# A minibinder against an H-type lectin domain from Sporofaciens musculi

Target, an H-type lectin domain-containing protein (possibly one domain of it): MKKQYVQSGRASTQNVNGYFREIQITFPKAYKTIPTVVASLISVQTDSITVRLGCSVRDISTTGCKVYAMDPEGNITSQGYMITWIAVGEIN

Starting minibinder, 87 residues: SEAAFQSFVKRLRDVVEYFFQMKGAISGPIPDEAFEHVLRAVLKMMREDGLSYDDALQSKKFHKILKIGARMQKRGKWDDSEFDSVQ

Here is the predicted structure of the unmutated complex.
Amino acid sequence: MKKQYVQSGRASTQNVNGYFREIQITFPKAYKTIPTVVASLISVQTDSITVRLGCSVRDISTTGCKVYAMDPEGNITSQGYMITWIAVGEIN
Amino acid sequence: SEAAFQSFVKRLRDVVEYFFQMKGAISGPIPDEAFEHVLRAVLKMMREDGLSYDDALQSKKFHKILKIGARMQKRGKWDDSEFDSVQ
């Protein structure tokens, strides 16, 4: 029987001046094979959440992944965003 | 070093591909030809401005290169002289 193991978390986008955010996600437990990963931007500020930002999950491995965030129309000037993520896969 | 350069090229490809997808310039992986045009422009910018690998990706000029490159990819015709306006 193959057991699917769910891990999830939040990661800071770091407060960096610039046009691009790169966030490293490390899974608390390594997977046996490359897992399925989904990620999304969420706002942790109390103001309006009108966002054109996207994010993309890259370099998925048994131990982690990267998440890129970029505003295609300008620089990322807003503060208070985090990456929320879920990974699902076989565990050892 | 060669490892650092290859790591930068991989990071750059990922960022350019993501940007082009968000702009609607491509619908899947970035074509090698398109990436090579952007890579040449980024390396020229880095040489001229004395930028490190990490600083290059955060620069305003890099963002301009991305916007110009996405426009050319949407158009279906590349002309590297259009990157001259980044200077």

The site lay across target strands bearing Phe20, Glu22, Gly54 to Ser56, Arg58, Lys66, Tyr68 and Met70, bordered by loop residues including Asn17 to Tyr19, Leu53, Asp59 and Pro72 to Gly74. Every effect reported here rests on computer modelling, with structures and outcomes predicted rather than measured.

Each step mutated the parent sequence, meaning the best design up to that point. The starting design could not be placed reliably on the target.

## The binder's helical surfaces

Step 1 introduced E17D+F19Q in binder helix 1, where neither Glu17 nor Phe19 yet had assignable contacts. Predicted binding deteriorated, and the pair was discarded. The placement remained uncertain, so no contact could account for the effect of shortening an acid and making an aromatic position polar.

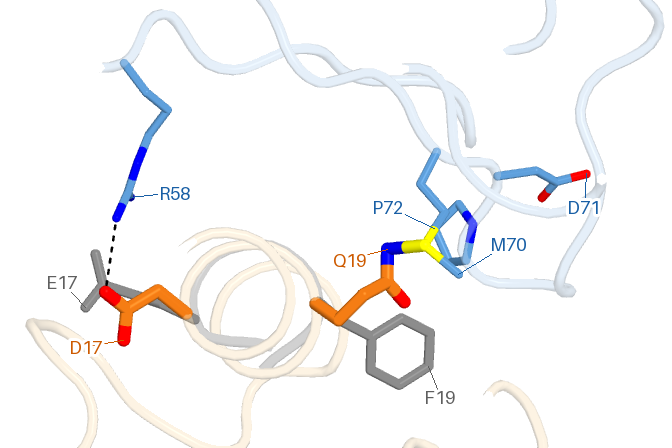
E17D+F19Q near target Arg58, Met70 and Pro72, with old side chains gray, new ones orange and target residues blue. These views use one predicted model apiece and draw its polar contacts as dashes; the text follows the consensus of the predictions, so the two can differ.

Step 2, D14R, reversed the charge of binder Asp14, whose partners were likewise unknown. The computed effect on binding was detrimental. Again no dependable complex emerged. Repulsion from the site's basic residues was one possible reason, and the aspartate stayed.

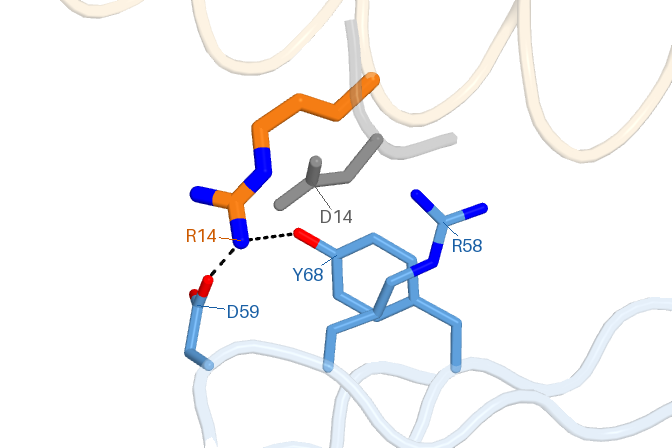
D14R near target Arg58, Asp59 and Tyr68.

Step 3, H63F, moved to binder helix 4, where His63 had no established contacts. The modelled interface became neither stronger nor weaker. The new phenylalanine rested against target Gly74, but this nonpolar contact apparently added little, and the parent sequence was unchanged.

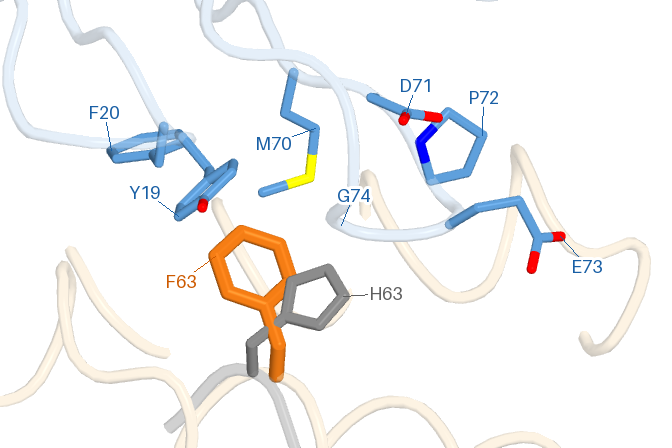
H63F beside target Tyr19, Phe20 and the Met70 to Gly74 segment.

Step 4, Y18K, replaced binder Tyr18, still without known partners, with a flexible cation. The predicted association seemed to deteriorate, and the mutation was dropped. The binder still had no reliable position, leaving the cause unresolved.

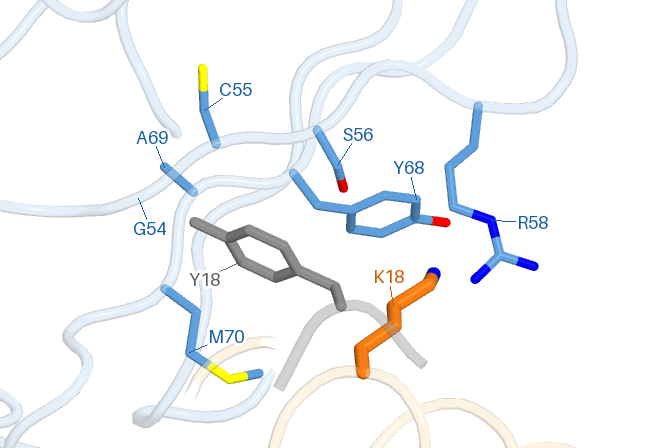
Y18K near target Gly54 to Ser56, Arg58, Tyr68 and Met70.

Step 5, Q21R+Q58K, put positive charges in place of binder Gln21 in helix 1 and Gln58 in helix 3, neither of which had defined contacts. The model marked this variant as probably looser than the parent sequence. With the complex still unsettled, neither mutation could be singled out, and both were set aside.

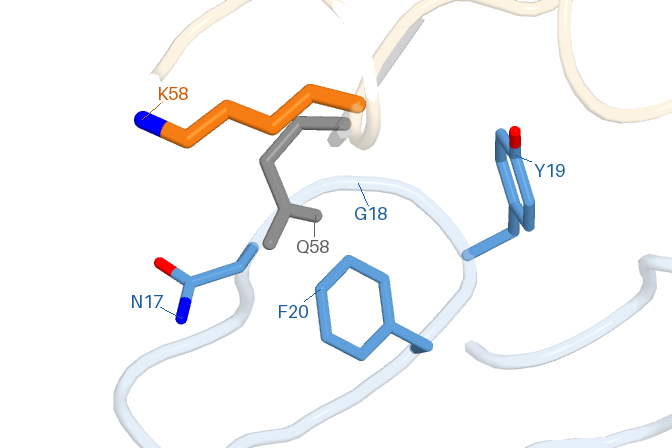
Q58K beside target Asn17 to Phe20.

Step 6, F62G+H63R, altered binder Phe62 and His63 in helix 4, also without assigned partners. The prediction was a probable improvement, and the variant became the parent sequence. The binder now had a defined position, in which Arg63 lay against target Tyr19 and hydrogen-bonded to the backbone of target Gly74, while Gly62 made no persistent contact. Arginine can lie along an aromatic ring while donating hydrogen bonds to carbonyls, which may have suited this loop. Removing the bulk of Phe62 could also have helped, and the two effects were not separated.

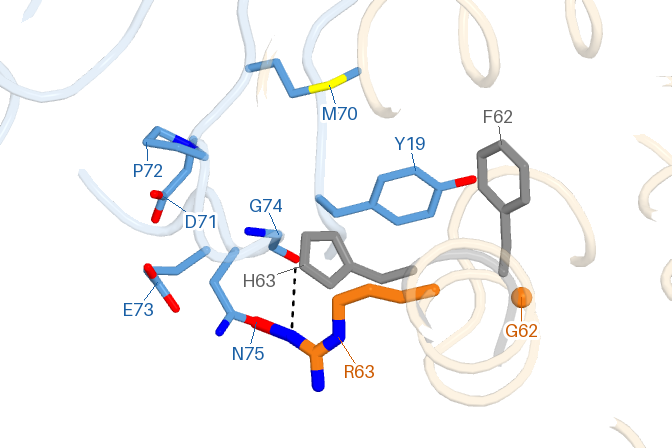
F62G+H63R beside target Tyr19 and the Met70 to Asn75 segment.

## The surface around target Tyr19, Phe20 and Met70

Step 7, L57Y, enlarged binder Leu57 in helix 3, which packed against target Phe20 and hydrogen-bonded through its own backbone to target Tyr19. Predicted binding deteriorated sharply, and leucine was retained. The variant could no longer be positioned with confidence. A larger, rigid ring may have disturbed the close approach that the backbone hydrogen bond required.

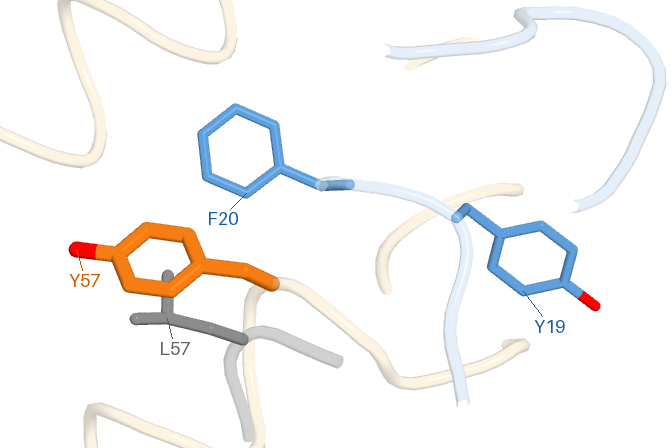
L57Y beside target Tyr19 and Phe20.

Step 8 combined V15Q+Y18H in helix 1. Binder Val15 sat among target Tyr19, Phe20 and Tyr68. Binder Tyr18 lay across target Gly54 to Ser56, Tyr68 and Met70, hydrogen-bonding to the backbone of Gly54 and Cys55. The computed effect was strongly detrimental, and the pair was rejected. The defined binding mode disappeared. Both replacements brought more polar groups to a largely nonpolar patch, probably making burial costlier, although their separate shares were unknown.

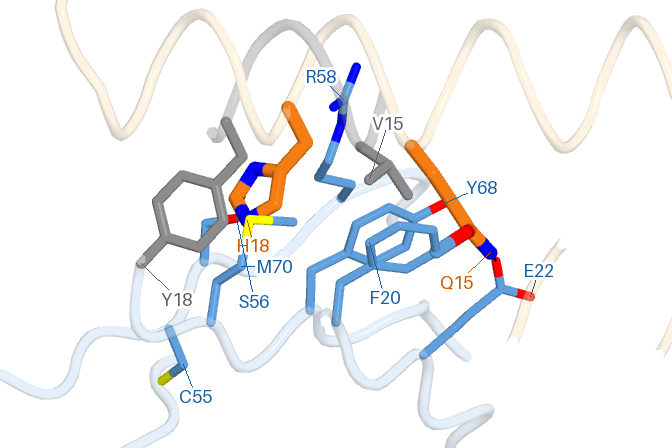
V15Q+Y18H near target Phe20, Ser56, Tyr68 and Met70.

Step 9, Y18S+M22Y, changed the same binder tyrosine together with Met22, which lay on target Met70 and Pro72. The modelled interface became weaker, so the parent sequence stood. Ser18 hydrogen-bonded to target Ser56 and Arg58 and still touched Met70. Tyr22 packed against target Leu53, Gly54 and Pro72 and bonded to the backbone of Arg52 and Leu53. These new hydrogen bonds perhaps failed to repay the packing lost between position 18 and target Tyr68, or between position 22 and target Met70.

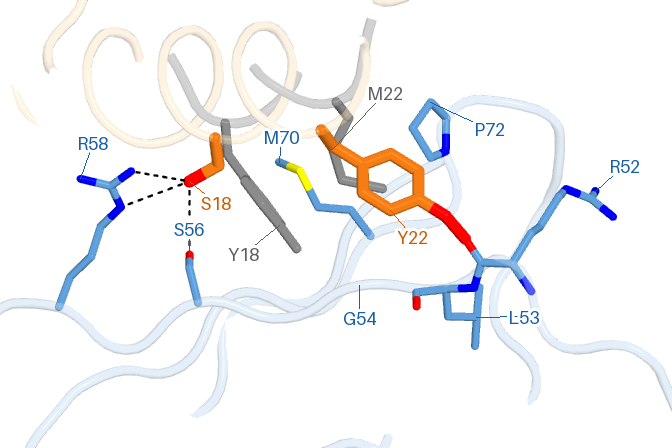
Y18S+M22Y near target Arg52 to Gly54, Ser56, Arg58, Met70 and Pro72.

Step 10, Y18L, changed binder Tyr18 alone, removing the hydroxyl and ring that reached toward target Gly54 and Cys55. The predicted association improved greatly, and the mutation was carried forward. Leu18 packed on target Ser56 and Met70 without the former hydrogen bonds. Meanwhile binder Val15 gained contact with target Met70, and binder Met22 with target Gly54. A compact hydrophobic side chain probably let the helix settle more snugly than tyrosine had. Lysine, histidine and serine offered no comparable nonpolar shape, though the last two had been tried only with other mutations.

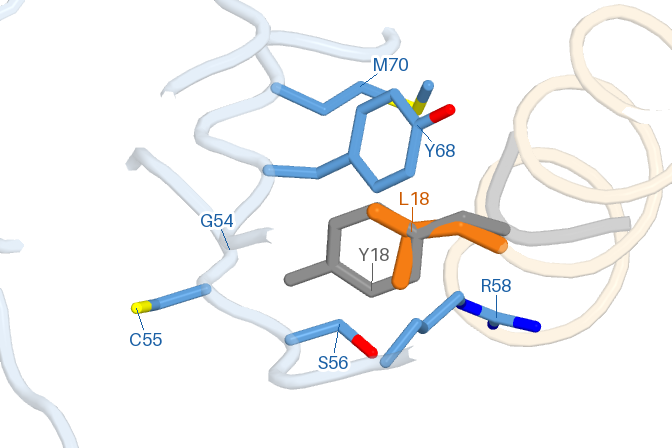
Y18L beside target Gly54 to Ser56, Arg58, Tyr68 and Met70.

## The target's Asn17 to Phe20 segment and the charged patch

Step 11, Q58F, replaced binder Gln58, which packed against target Gly18 and Phe20 and hydrogen-bonded to the backbone of Tyr19 and Phe20. The variant was predicted to be much looser than the parent sequence and was not kept. Phe58 retained only the contact with target Phe20. Its ring could not hydrogen-bond to the target backbone and was probably too bulky to lie close to it.

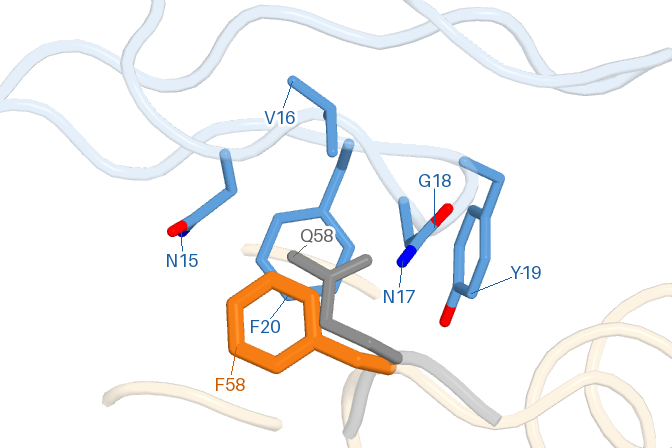
Q58F beside target Asn15 to Phe20.

Step 12, K10Q+R11D, changed basic residues in helix 1. Binder Lys10 formed a salt bridge with target Asp59, though it also lay near the like charge of target Lys66, and binder Arg11 paired with target Glu22. The model indicated a severe impairment, and both mutations were discarded. No credible placement survived. Losing the salt bridges, and perhaps setting an acid opposite Glu22, plausibly outweighed any relief of repulsion near Lys66.

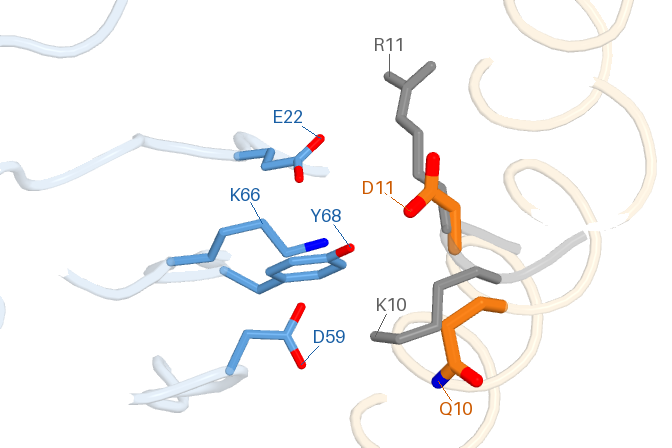
K10Q+R11D near target Glu22, Asp59, Lys66 and Tyr68.

Step 13 introduced D14N+Q58S. Binder Asp14 packed on target Arg58 and Tyr68 and formed salt bridges with Arg58 and Lys66, while lying close to the negative Asp59. Binder Gln58 held the target backbone as before. Predicted binding remained comparable, and the parent sequence stayed in place.

Asn14 kept the packing and hydrogen-bonded to target Asp59 and Tyr68, while Ser58 touched only target Asn17. Binder Lys10 gained packing on target Asp59, and binder Arg11 came near the like charge of target Lys66. New hydrogen bonds and reduced acid repulsion may have offset the lost salt bridges. The glutamine's hydrogen bonds appeared dispensable here, unless D14N had masked their loss.

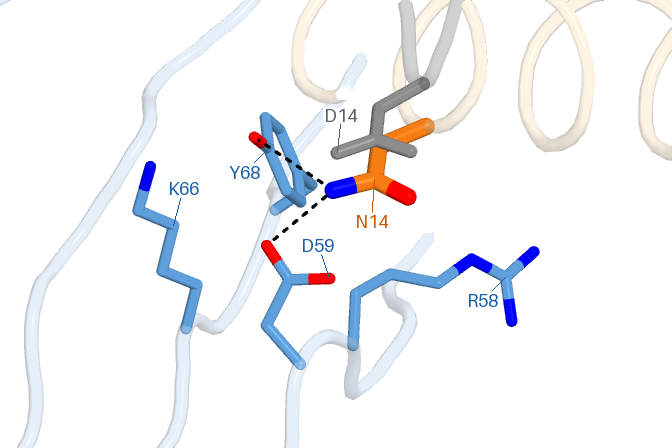
D14N beside target Arg58, Asp59, Lys66 and Tyr68.

Step 14, Q58N, shortened the binder amide that met the backbone of target Tyr19 and Phe20. The computed effect on binding was neutral, and glutamine was retained. Asn58 reproduced both the hydrogen bonding and the packing on target Gly18 and Phe20, suggesting that either amide could reach.

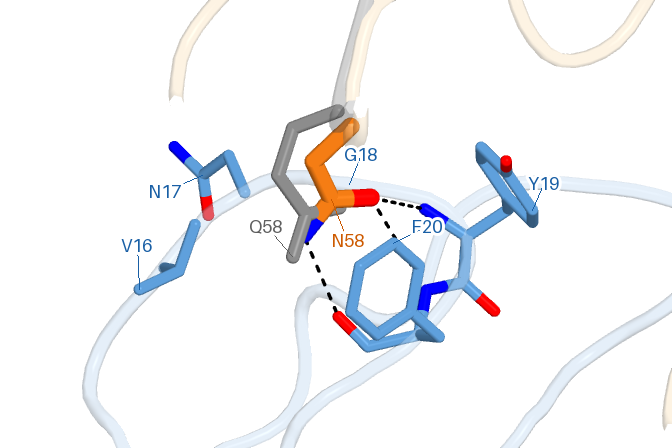
Q58N beside target Val16 to Phe20.

Step 15, Q58W, exchanged the same binder glutamine, with its backbone contacts, for an indole. The modelled interface became far weaker, and the mutation was rejected. Trp58 touched only target Phe20, and binder Val15 lost its contact with target Met70, hinting that the disturbance had spread to helix 1. Since serine had been tolerated alongside D14N, bulk probably explained both aromatic results better than lost hydrogen bonds alone.

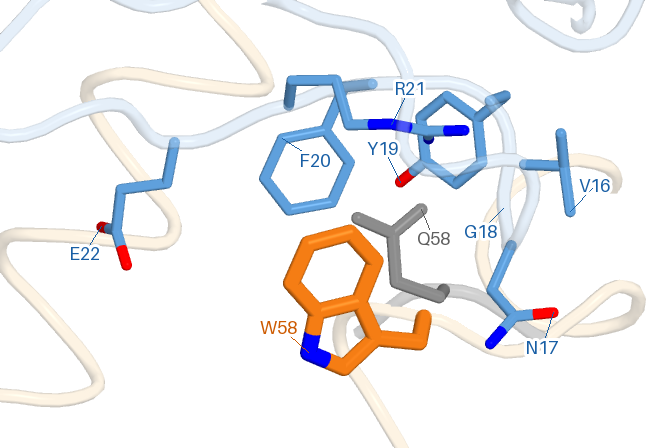
Q58W beside target Val16 to Glu22.

## Binder helix 4

Step 16, G69A, added a methyl group at binder Gly69, which had no lasting contact with the target. The predicted association improved, and the mutation was kept. Ala69 also stayed clear of the target. Elsewhere, binder Leu18 gained packing on target Cys55, binder Arg63 gained a hydrogen bond to the backbone of target Glu73, and binder Leu66 lost contact with target Tyr19. No direct contact explained the gain. Alanine favors helices more than glycine does, so it may have steadied helix 4.

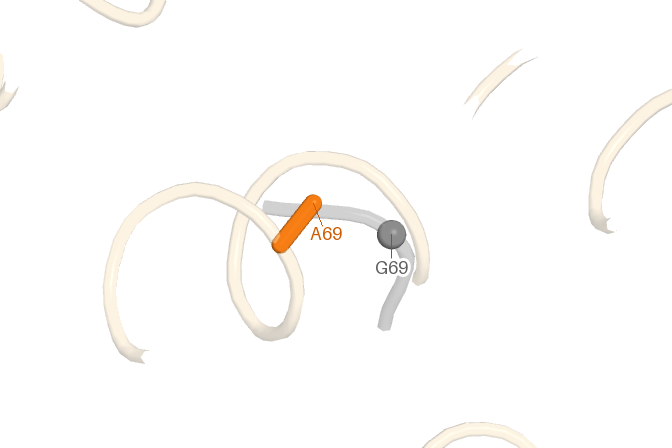
G69A, with no target residue near enough to be drawn.

## The interface as a whole

The best design carried Y18L+F62G+H63R+G69A. It had a confidently modelled interface and was predicted to bind far better than the starting design.

Final sequence: SEAAFQSFVKRLRDVVELFFQMKGAISGPIPDEAFEHVLRAVLKMMREDGLSYDDALQSKKGRKILKIAARMQKRGKWDDSEFDSVQ

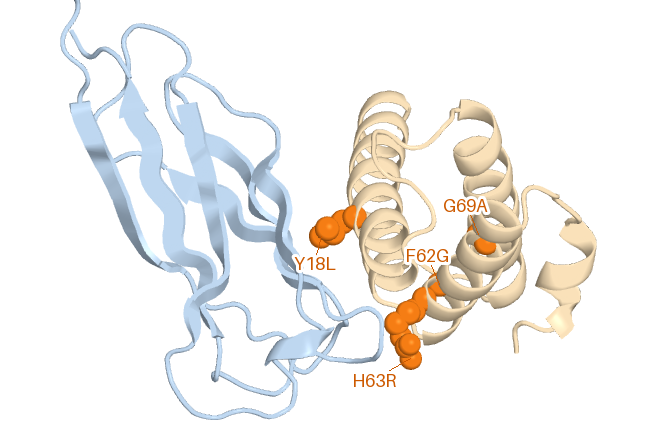
The final complex, with the target pale blue, the binder pale orange and side chains that differ from the start as orange spheres.

The predictions favored a nonpolar face on binder helix 1, with Val15, Leu18, Phe19 and Met22 gathered around target Met70 and reaching Tyr19, Phe20, Tyr68 and Pro72. The clearest preference was for leucine over tyrosine at position 18, even at the cost of hydrogen bonds. Every variant that made this face more polar fared worse.

Complementary charges bordered that core. Binder Lys10, Arg11 and Lys23 paired with target Asp59, Glu22 and Glu73, respectively, while binder Asp14 and Glu17 met target Arg58. The models favored keeping the basic pair at positions 10 and 11. Position 14 accepted aspartate or, alongside Q58S, asparagine, whereas arginine there was disfavored in the starting design.

Against target Tyr19 and Phe20, the predictions favored leucine at binder position 57 and a modest polar side chain, such as glutamine or asparagine, at 58. Aromatic rings at either position were the substitutions most clearly to be avoided. In helix 4, they favored Arg63, introduced together with Gly62, to span target Tyr19 and the backbone of Pro72 and Glu73, with alanine at position 69 as probable support away from the target.